# Mutating a minibinder against a Listeria nuclease domain protein

The target was a Phage-Barnase-EndoU-ColicinE5/D-RelE like nuclease 4 domain-containing protein from Listeria.

Target sequence: MLQQLTAGHAFFKEHFVNKRVIYFYKEKHEIKQFSIYMVKTNFMHLCGVKYRGGAGSFYHDIQNKTLRIDDIEAKSDGTTTQKLQVLPLLHELVNKHVKVCSQGHYLRLTYDKAIRSNKSILAITLKYASTDKYVPTSLLNLRNGKYDTLTPSFPVICIIRECLATKERVYLLYEEKHRSEMEPFLNDDKVFA

Starting binder: MRFTVLHAGRLFDVVGELAEARNSKGRLVEARVYTYTDVADPRRVVIIIYFPDGSRQVKKERR

The predicted pose of the binder on its target:
Amino acid sequence: MLQQLTAGHAFFKEHFVNKRVIYFYKEKHEIKQFSIYMVKTNFMHLCGVKYRGGAGSFYHDIQNKTLRIDDIEAKSDGTTTQKLQVLPLLHELVNKHVKVCSQGHYLRLTYDKAIRSNKSILAITLKYASTDKYVPTSLLNLRNGKYDTLTPSFPVICIIRECLATKERVYLLYEEKHRSEMEPFLNDDKVFA
Amino acid sequence: MRFTVLHAGRLFDVVGELAEARNSKGRLVEARVYTYTDVADPRRVVIIIYFPDGSRQVKKERR
């Protein structure tokens, strides 16, 4: 348990906390984009656990290596173990094999979008918030064959991580073969001010 | 080619085309021209011209 949480936390902190992660994907020959925003308190919910002291204390205690395993409670729906198995694999959602699912259902869970690994490993379901902003709702373990209920998926061709504090951008995925078709999407926001 | 982009928190309708444009040396060359029209204020237009040498020009208009 602790190894899985530590690995997931390290990746979550680096790539999602105080970041805007912009996904560009191709749907029917069109390039579309959206952004994922997460906060520290999302991490407990992605892990599928409850923690004495709540989601903020959970994140703080993992970061400071003071997490009490005895204060962790599995959710009654039985999904905690399944989520923990894929939590160390969050990096699969920021590479060239990532796909975007349109609005749909996964069992009883509705979502406005999802990002998924190409293979049946994991997904994160998303809810629309505003403009291009999406926020996470659930981490899914797809290894048990349940990925077949995700809506049809589209290939991601570029991923940009933007620091919300500094506005610095890092390409997490950029392939030269998409350079010309991506160029109208990659202009500096100052051009449009 | 037509699509929509988000820049600076605003949506733009974009038309992309190949067209002749004058480069910095005054020569007409075939360039990739993108016309961005602000969805919320359609009189606001930004034109970006990408030249074969990797340079670009930006023109802002109100129509």
């Amino acid at each position: 348990m602790l190894q899985q949480l530590t690995a997931g936390h390290a990746f979550f902190k680096e790539h999602f906390v105080n970041k805007r992660v912009i996904y560009f994907y191709k749907e029917k020959h069109e390039i579309k984009q959206f952004s994922i925003y997460m906060v520290k308190t999302n991490f407990m919910h992605l892990c599928g656990v409850k923690y004495r002291g709540g989601a903020g204390s959970f994140y703080h205690d993992i970061q400071n290596k003071t997490l009490r395993i005895d204060d962790i409670e599995a959710k009654s729906d039985g999904t905690t173990t399944q989520k923990l198995q894929v939590l160390p694999l969050l990096h699969e959602l920021v590479n060239k094999h990532v796909k975007v699912c349109s609005q749909g259902h996964y069992l009883r869970l509705t979502y406005d979008k999802a990002i998924r690994s190409n293979k049946s490993i994991l997904a994160i379901t998303l809810k629309y918030a505003s403009t291009d902003k999406y926020v996470p709702t659930s981490l899914l373990n797809l290894r048990n064959g349940k990925y077949d209920t995700l809506t049809p998926s589209f290939p991601v061709i570029c991923i940009i991580r933007e620091c919300l504090a500094t506005k610095e951008r890092v390409y997490l995925l950029y392939e030269e073969k998409h350079r010309s078709e991506m160029e109208p999407f990659l202009n500096d926001d100052k051009v449009f001010a | 080619m037509r699509f929509t982009v988000l820049h600076a928190g605003r949506l733009f309708d974009v038309v992309g085309e190949l067209a002749e444009a004058r480069n910095s040396k005054g020569r007409l060359v075939e360039a990739r021209v993108y016309t961005y029209t602000d969805v919320a204020d359609p009189r606001r237009v930004v034109i970006i011209i990408y030249f074969p040498d990797g340079s670009r020009q930006v023109k802002k208009e109100r129509r």

Binding was never measured, so every structure and outcome here is a computed prediction.

## Mutant 1: R44V+V58Y

In the starting binder, Arg44 on strand 4 hydrogen-bonded to the backbone of target Phe192 and Ala193, while Val58 on strand 5 rested against target Val191. The pair of changes was predicted to be neutral, and the starting design remained the incumbent.

Tyr58 still met Val191, but Val44 had no steady partner. Binder Arg10 picked up a hydrogen bond to the Phe192 backbone, which may have compensated.

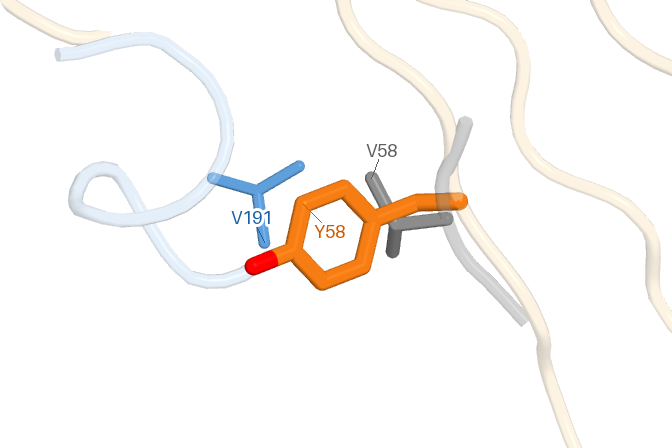
V58Y beside target Val191, with the old side chain gray, the new one orange and the target blue. In every panel, a dashed line is a polar contact in that particular model; the discussion ignores those that don't recur across predictions.

## Mutant 2: H7A

Binder His7, on strand 1, hydrogen-bonded to the backbone of target Pro184 and touched Phe185, Asn187 and Phe192. Computed binding went up with alanine, making this the incumbent.

Ala7 touched only Phe192, which binder Ala8 now also reached, and binder Tyr36 lost its hydrogen bond to Asn187. Perhaps the smaller side chain let this segment settle against the aromatic ring, outweighing the lost bonds.

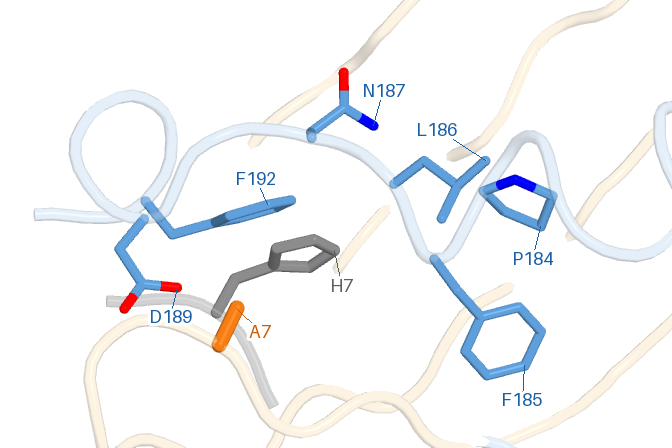
H7A among target Pro184, Phe185, Asn187 and Phe192.

## Mutant 3: A7F+A8N+Y36I

Binder Ala7, Ala8 and Tyr36 all touched target Phe192. The loop residue Ala8 also bonded through its backbone to Asp189, and Tyr36, on strand 3, to the Pro184 backbone. Predicted binding was far weaker.

The binder could not be placed reliably. Crowding at position 7 or loss of the tyrosine hydroxyl could be responsible, but neither was isolated.

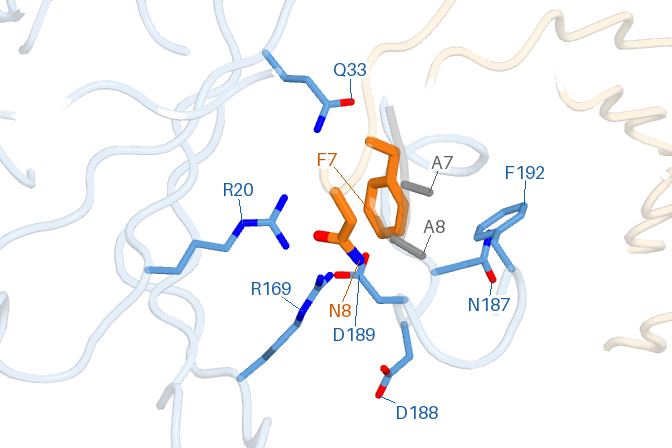
A7F+A8N overlaid on the incumbent's pose, near target Asn187, Asp189 and Phe192.

## Mutant 4: I48T+Y50F

On binder strand 4, Ile48 lay against target Asn187, Val191 and Phe192, and Tyr50 hydrogen-bonded to Asn187 and the Glu183 backbone. This combination was predicted to diminish binding and was dropped.

Phe50 still touched Glu183 but, lacking a hydroxyl, made neither bond, while Thr48 only grazed Asn187 and Val191. Binder Tyr36 regained its Asn187 bond, but Ala8 lost Phe192 and Lys60 lost its bond to Val191. Both thinner packing and missing hydrogen bonds may have contributed.

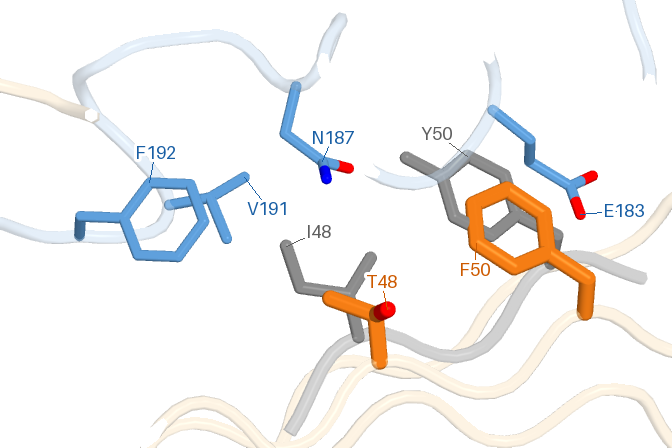
I48T+Y50F with target Glu183, Asn187, Val191 and Phe192.

## Mutant 5: F12I+K60E

Binder Phe12, on strand 2, contacted target Phe192, and Lys60, on strand 5, hydrogen-bonded to the Val191 backbone. Computed binding went down sharply.

No trustworthy complex emerged. Glutamate cannot donate a hydrogen bond to a backbone carbonyl as lysine can, which offers one explanation, though the isoleucine may share the blame.

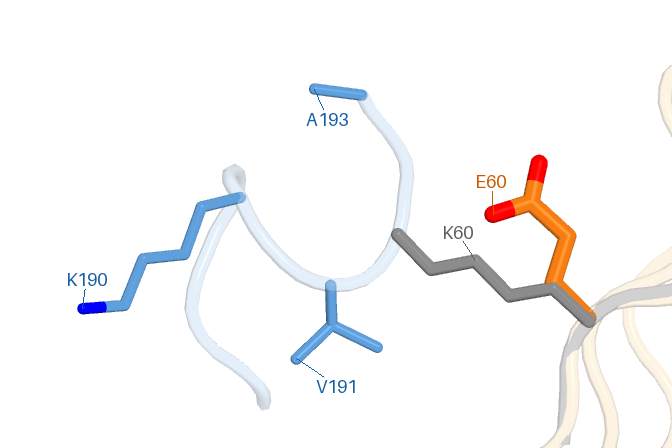
K60E superimposed on the incumbent's pose, beside target Lys190, Val191 and Ala193.

## Mutant 6: L6M+L11E+F12L

Binder Leu6, on strand 1, made a backbone hydrogen bond to target Gln33 and touched Gln33, Thr131 and Asp132. Leu11 had no steady target contact, and Phe12 met Phe192. The three changes were predicted to boost binding greatly, and this mutant became the incumbent.

Met6 and Leu12 kept the same partners, Glu11 gained none, and binder Val58 lost contact with Val191. These contacts do not explain the gain, and no single change can be credited.

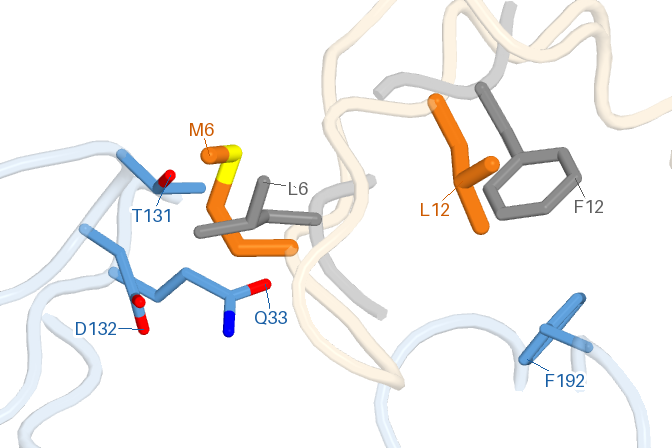
L6M+F12L with target Gln33, Thr131, Asp132 and Phe192.

## Mutant 7: I48G

Binder Ile48 sat against target Asn187 and Phe192. Removing its side chain was predicted to be strongly deleterious.

Gly48 made no lasting contact with the target. It probably left a gap beside Phe192, and glycine also tends to destabilize strands.

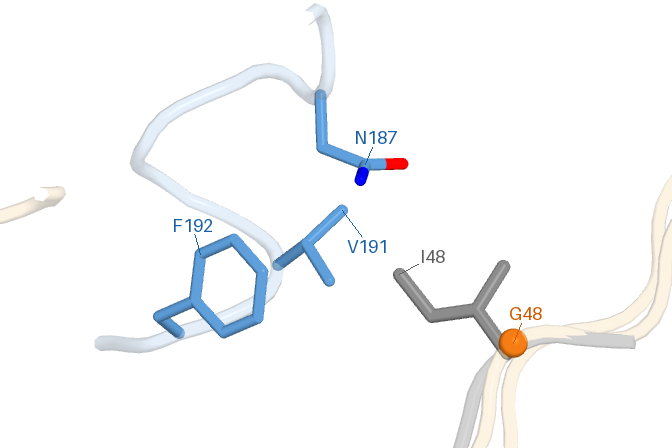
I48G facing target Asn187, Val191 and Phe192.

## Mutant 8: R32Y+Y34Q+V46I

On binder strand 3, Arg32 formed a salt bridge with target Glu183, while Tyr34 hydrogen-bonded to that glutamate and leaned on Pro184. Val46, on strand 4, touched Phe192. The mutant had much weaker predicted binding.

Its placement was too uncertain to read contacts from. Losing both the positive charge and the Tyr34 ring beside Glu183 is a plausible cause, although the extra bulk at position 46 cannot be excluded.

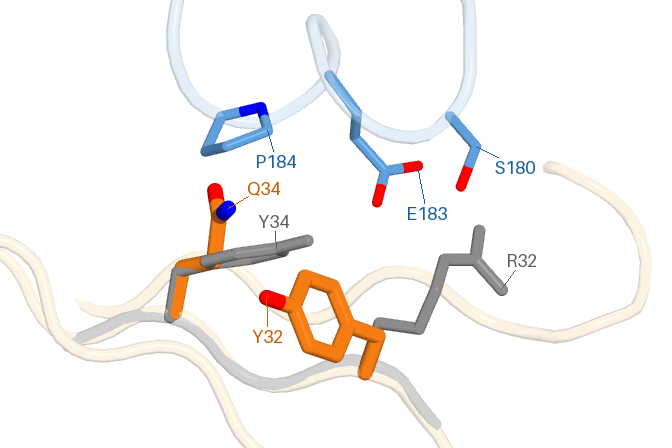
R32Y+Y34Q laid over the incumbent's pose, near target Ser180, Glu183 and Pro184.

## Mutant 9: F3L+R56K

Binder Phe3, on strand 1, covered target Pro184 and Phe185, and Arg56, on strand 5, hydrogen-bonded to Asn187. Predicted binding was stronger, so both changes joined the incumbent.

Leu3 touched only Pro184, Lys56 kept the Asn187 bond, and binder Tyr36 gained contact with Pro184. The smaller side chains may have let the sheet fit the target helix more closely.

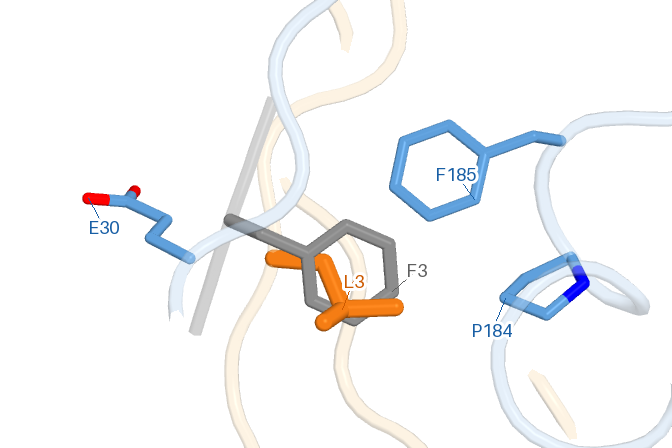
F3L with target Glu30, Pro184 and Phe185.

## Mutant 10: M6R

Binder Met6 lay along target Gln33, Thr131 and Asp132. With arginine there, computed binding fell steeply.

Arg6 retained the backbone bond and contact with Gln33 but lost Thr131 and Asp132. Since leucine and methionine both reached that loop, it seems to suit an uncharged, hydrophobic side chain despite containing an aspartate.

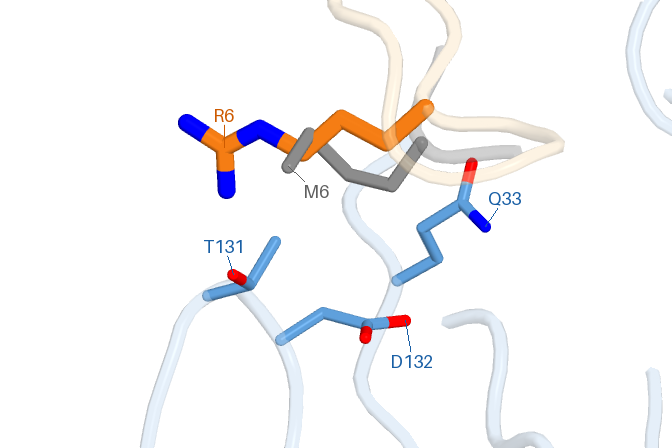
M6R beside target Gln33, Thr131 and Asp132.

## Mutant 11: R10Q+Y34K

Binder Arg10, on strand 2, hydrogen-bonded to the target Phe192 backbone, and Tyr34 engaged Glu183 and Pro184. Replacing them was predicted to diminish binding severely.

The prediction settled on no reliable arrangement. Lysine could in principle pair with Glu183, but may be a poor substitute for a ring against proline, and glutamine may lack the reach of Arg10.

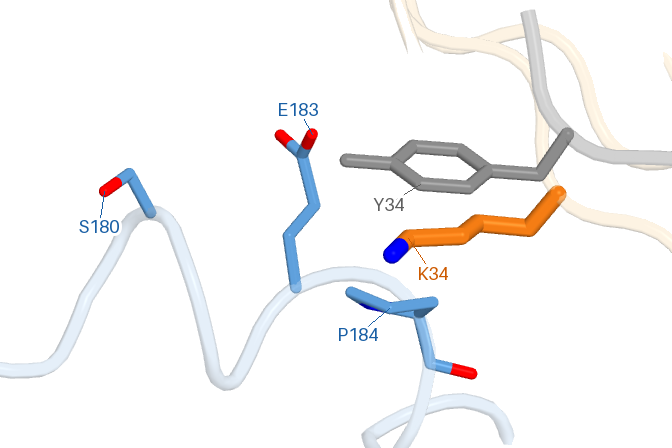
Y34K overlaid on the incumbent's pose, with target Ser180, Glu183 and Pro184.

## Mutant 12: Y50H+K60L

Binder Tyr50 bridged target Glu183 and Asn187, while Lys60 bonded to the Val191 backbone. Predicted binding became far weaker.

There was no dependable structure to inspect. Histidine is shorter than tyrosine and the leucine side chain cannot hydrogen-bond, so two polar anchors may have gone at once.

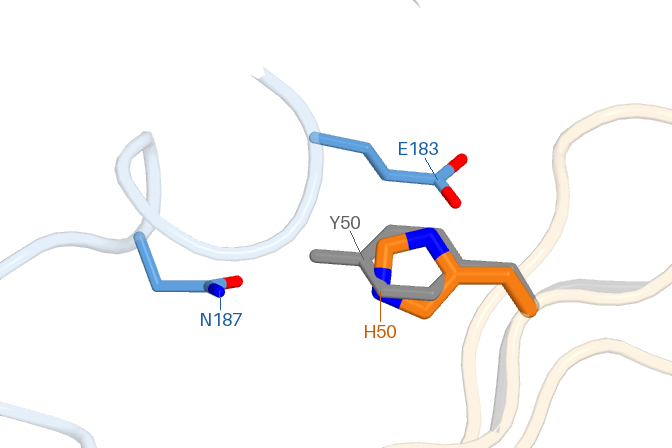
Y50H placed on the incumbent's pose, near target Glu183 and Asn187.

## Mutant 13: G9S+R32H+K60I

Gly9, in a binder loop, just brushed target Thr131. Arg32 paired with Glu183, and Lys60 held Val191. Together the changes were predicted to be highly deleterious.

The binding geometry was left unresolved. A mostly uncharged histidine would probably give up the salt bridge, and isoleucine the Val191 bond. The serine's role is unknown.

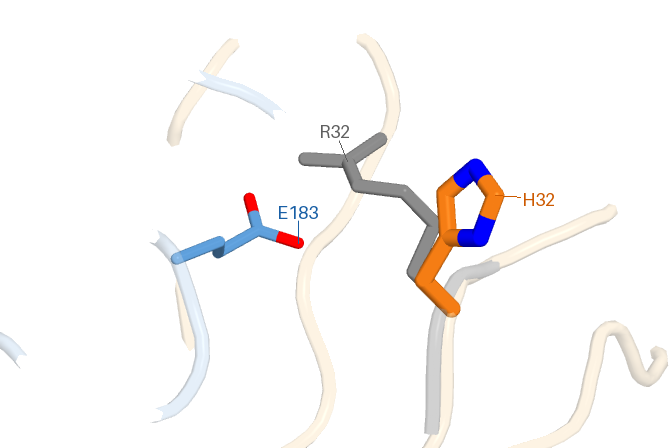
R32H superimposed on the incumbent's pose, next to target Glu183.

## Mutant 14: Y34R+R44W+I48N

Binder Tyr34 contacted target Glu183 and Pro184, Arg44 bonded to the backbone of Phe192 and Ala193, and Ile48 touched Asn187 and Phe192. Computed binding dropped a long way.

No convincing docked position was found. Each change altered the chemistry of an existing contact, so any could have mattered. A polar residue at position 48 had also featured in mutant 4.

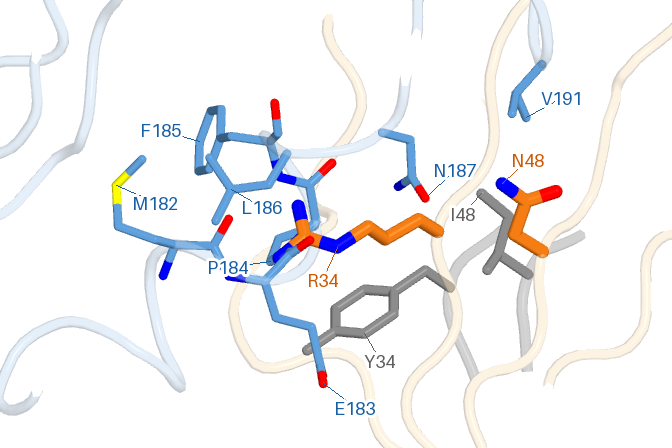
Y34R+I48N laid over the incumbent's pose, among target Glu183, Pro184, Asn187 and Val191.

## Mutant 15: V5L+A7E+R10Q

On binder strand 1, Val5 touched target Phe185 and Ala7 touched Phe192, whose backbone also bonded to binder Arg10. The result was much weaker predicted binding.

New contacts could not be assigned with confidence. Glutamate may have put bulk and charge into a tight spot near target Asp189, though R10Q, shared with mutant 11, and V5L remain suspects.

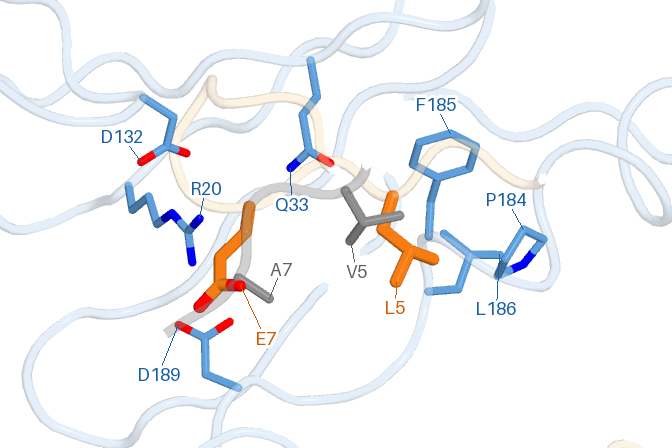
V5L+A7E overlaid on the incumbent's pose, near target Arg20, Pro184, Phe185 and Asp189.

## Mutant 16: Y50L

Binder Tyr50 rested on target Glu183 and hydrogen-bonded to its backbone and to Asn187. Leucine was predicted to diminish binding greatly.

Leu50 still touched Glu183 but made neither bond, and a new contact between binder Ile48 and Val191 did not compensate. Phenylalanine had lost the same bonds, suggesting that the tyrosine hydroxyl matters.

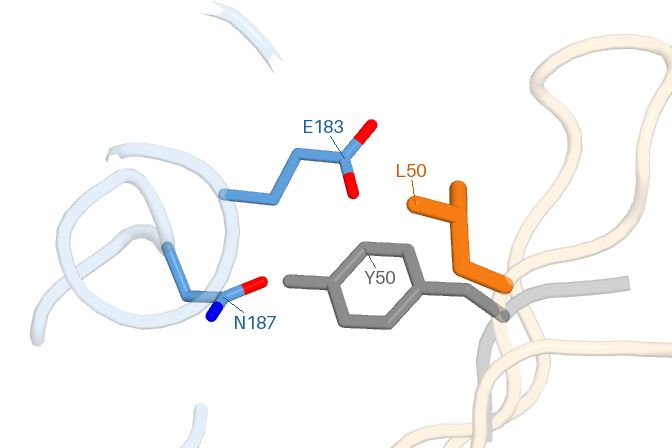
Y50L with target Glu183 and Asn187.

## What the predictions favor

The best design was mutant 9, carrying F3L+L6M+H7A+L11E+F12L+R56K, with far stronger predicted binding than the start.

Final binder: MRLTVMAAGRELDVVGELAEARNSKGRLVEARVYTYTDVADPRRVVIIIYFPDGSKQVKKERR

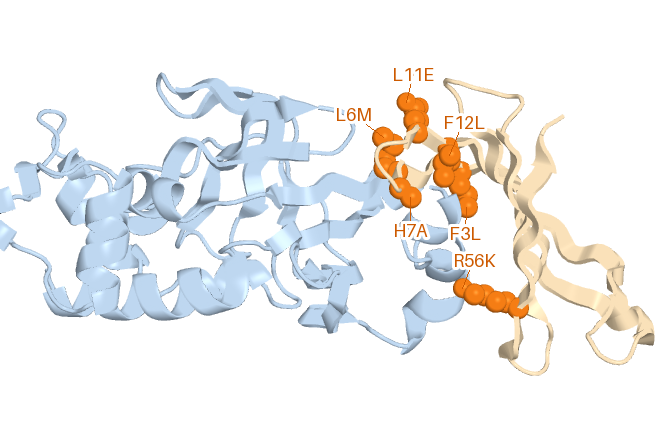
The final complex, with the target pale blue, the binder pale orange and the changed side chains as orange spheres.

The predictions favor a binder sheet that surrounds target Phe192 with nonpolar surface: alanines at 7 and 8, Leu12, the Tyr36 ring, Val46 and Ile48. Single changes support alanine over histidine at 7 and isoleucine over glycine at 48. Along strand 1, the favored design sets Leu3 and Val5 against target Pro184 and Phe185, with a hydrophobic residue at 6 reaching Thr131 and Asp132.

Among polar contacts, the clearest preference is for binder Tyr50 bridging target Glu183 and Asn187. Keeping binder Arg32 and Tyr34 at Glu183, and Arg10 and Lys60 at the target's C-terminal backbone, also looks favorable, though that evidence comes only from combined changes. Binder positions 44 and 58 appear more tolerant, and either lysine or arginine at 56 can reach Asn187.

The predictions argue against arginine at 6, glycine at 48 and leucine at 50, and more tentatively against bulky or charged residues at 7 and polar ones at 48.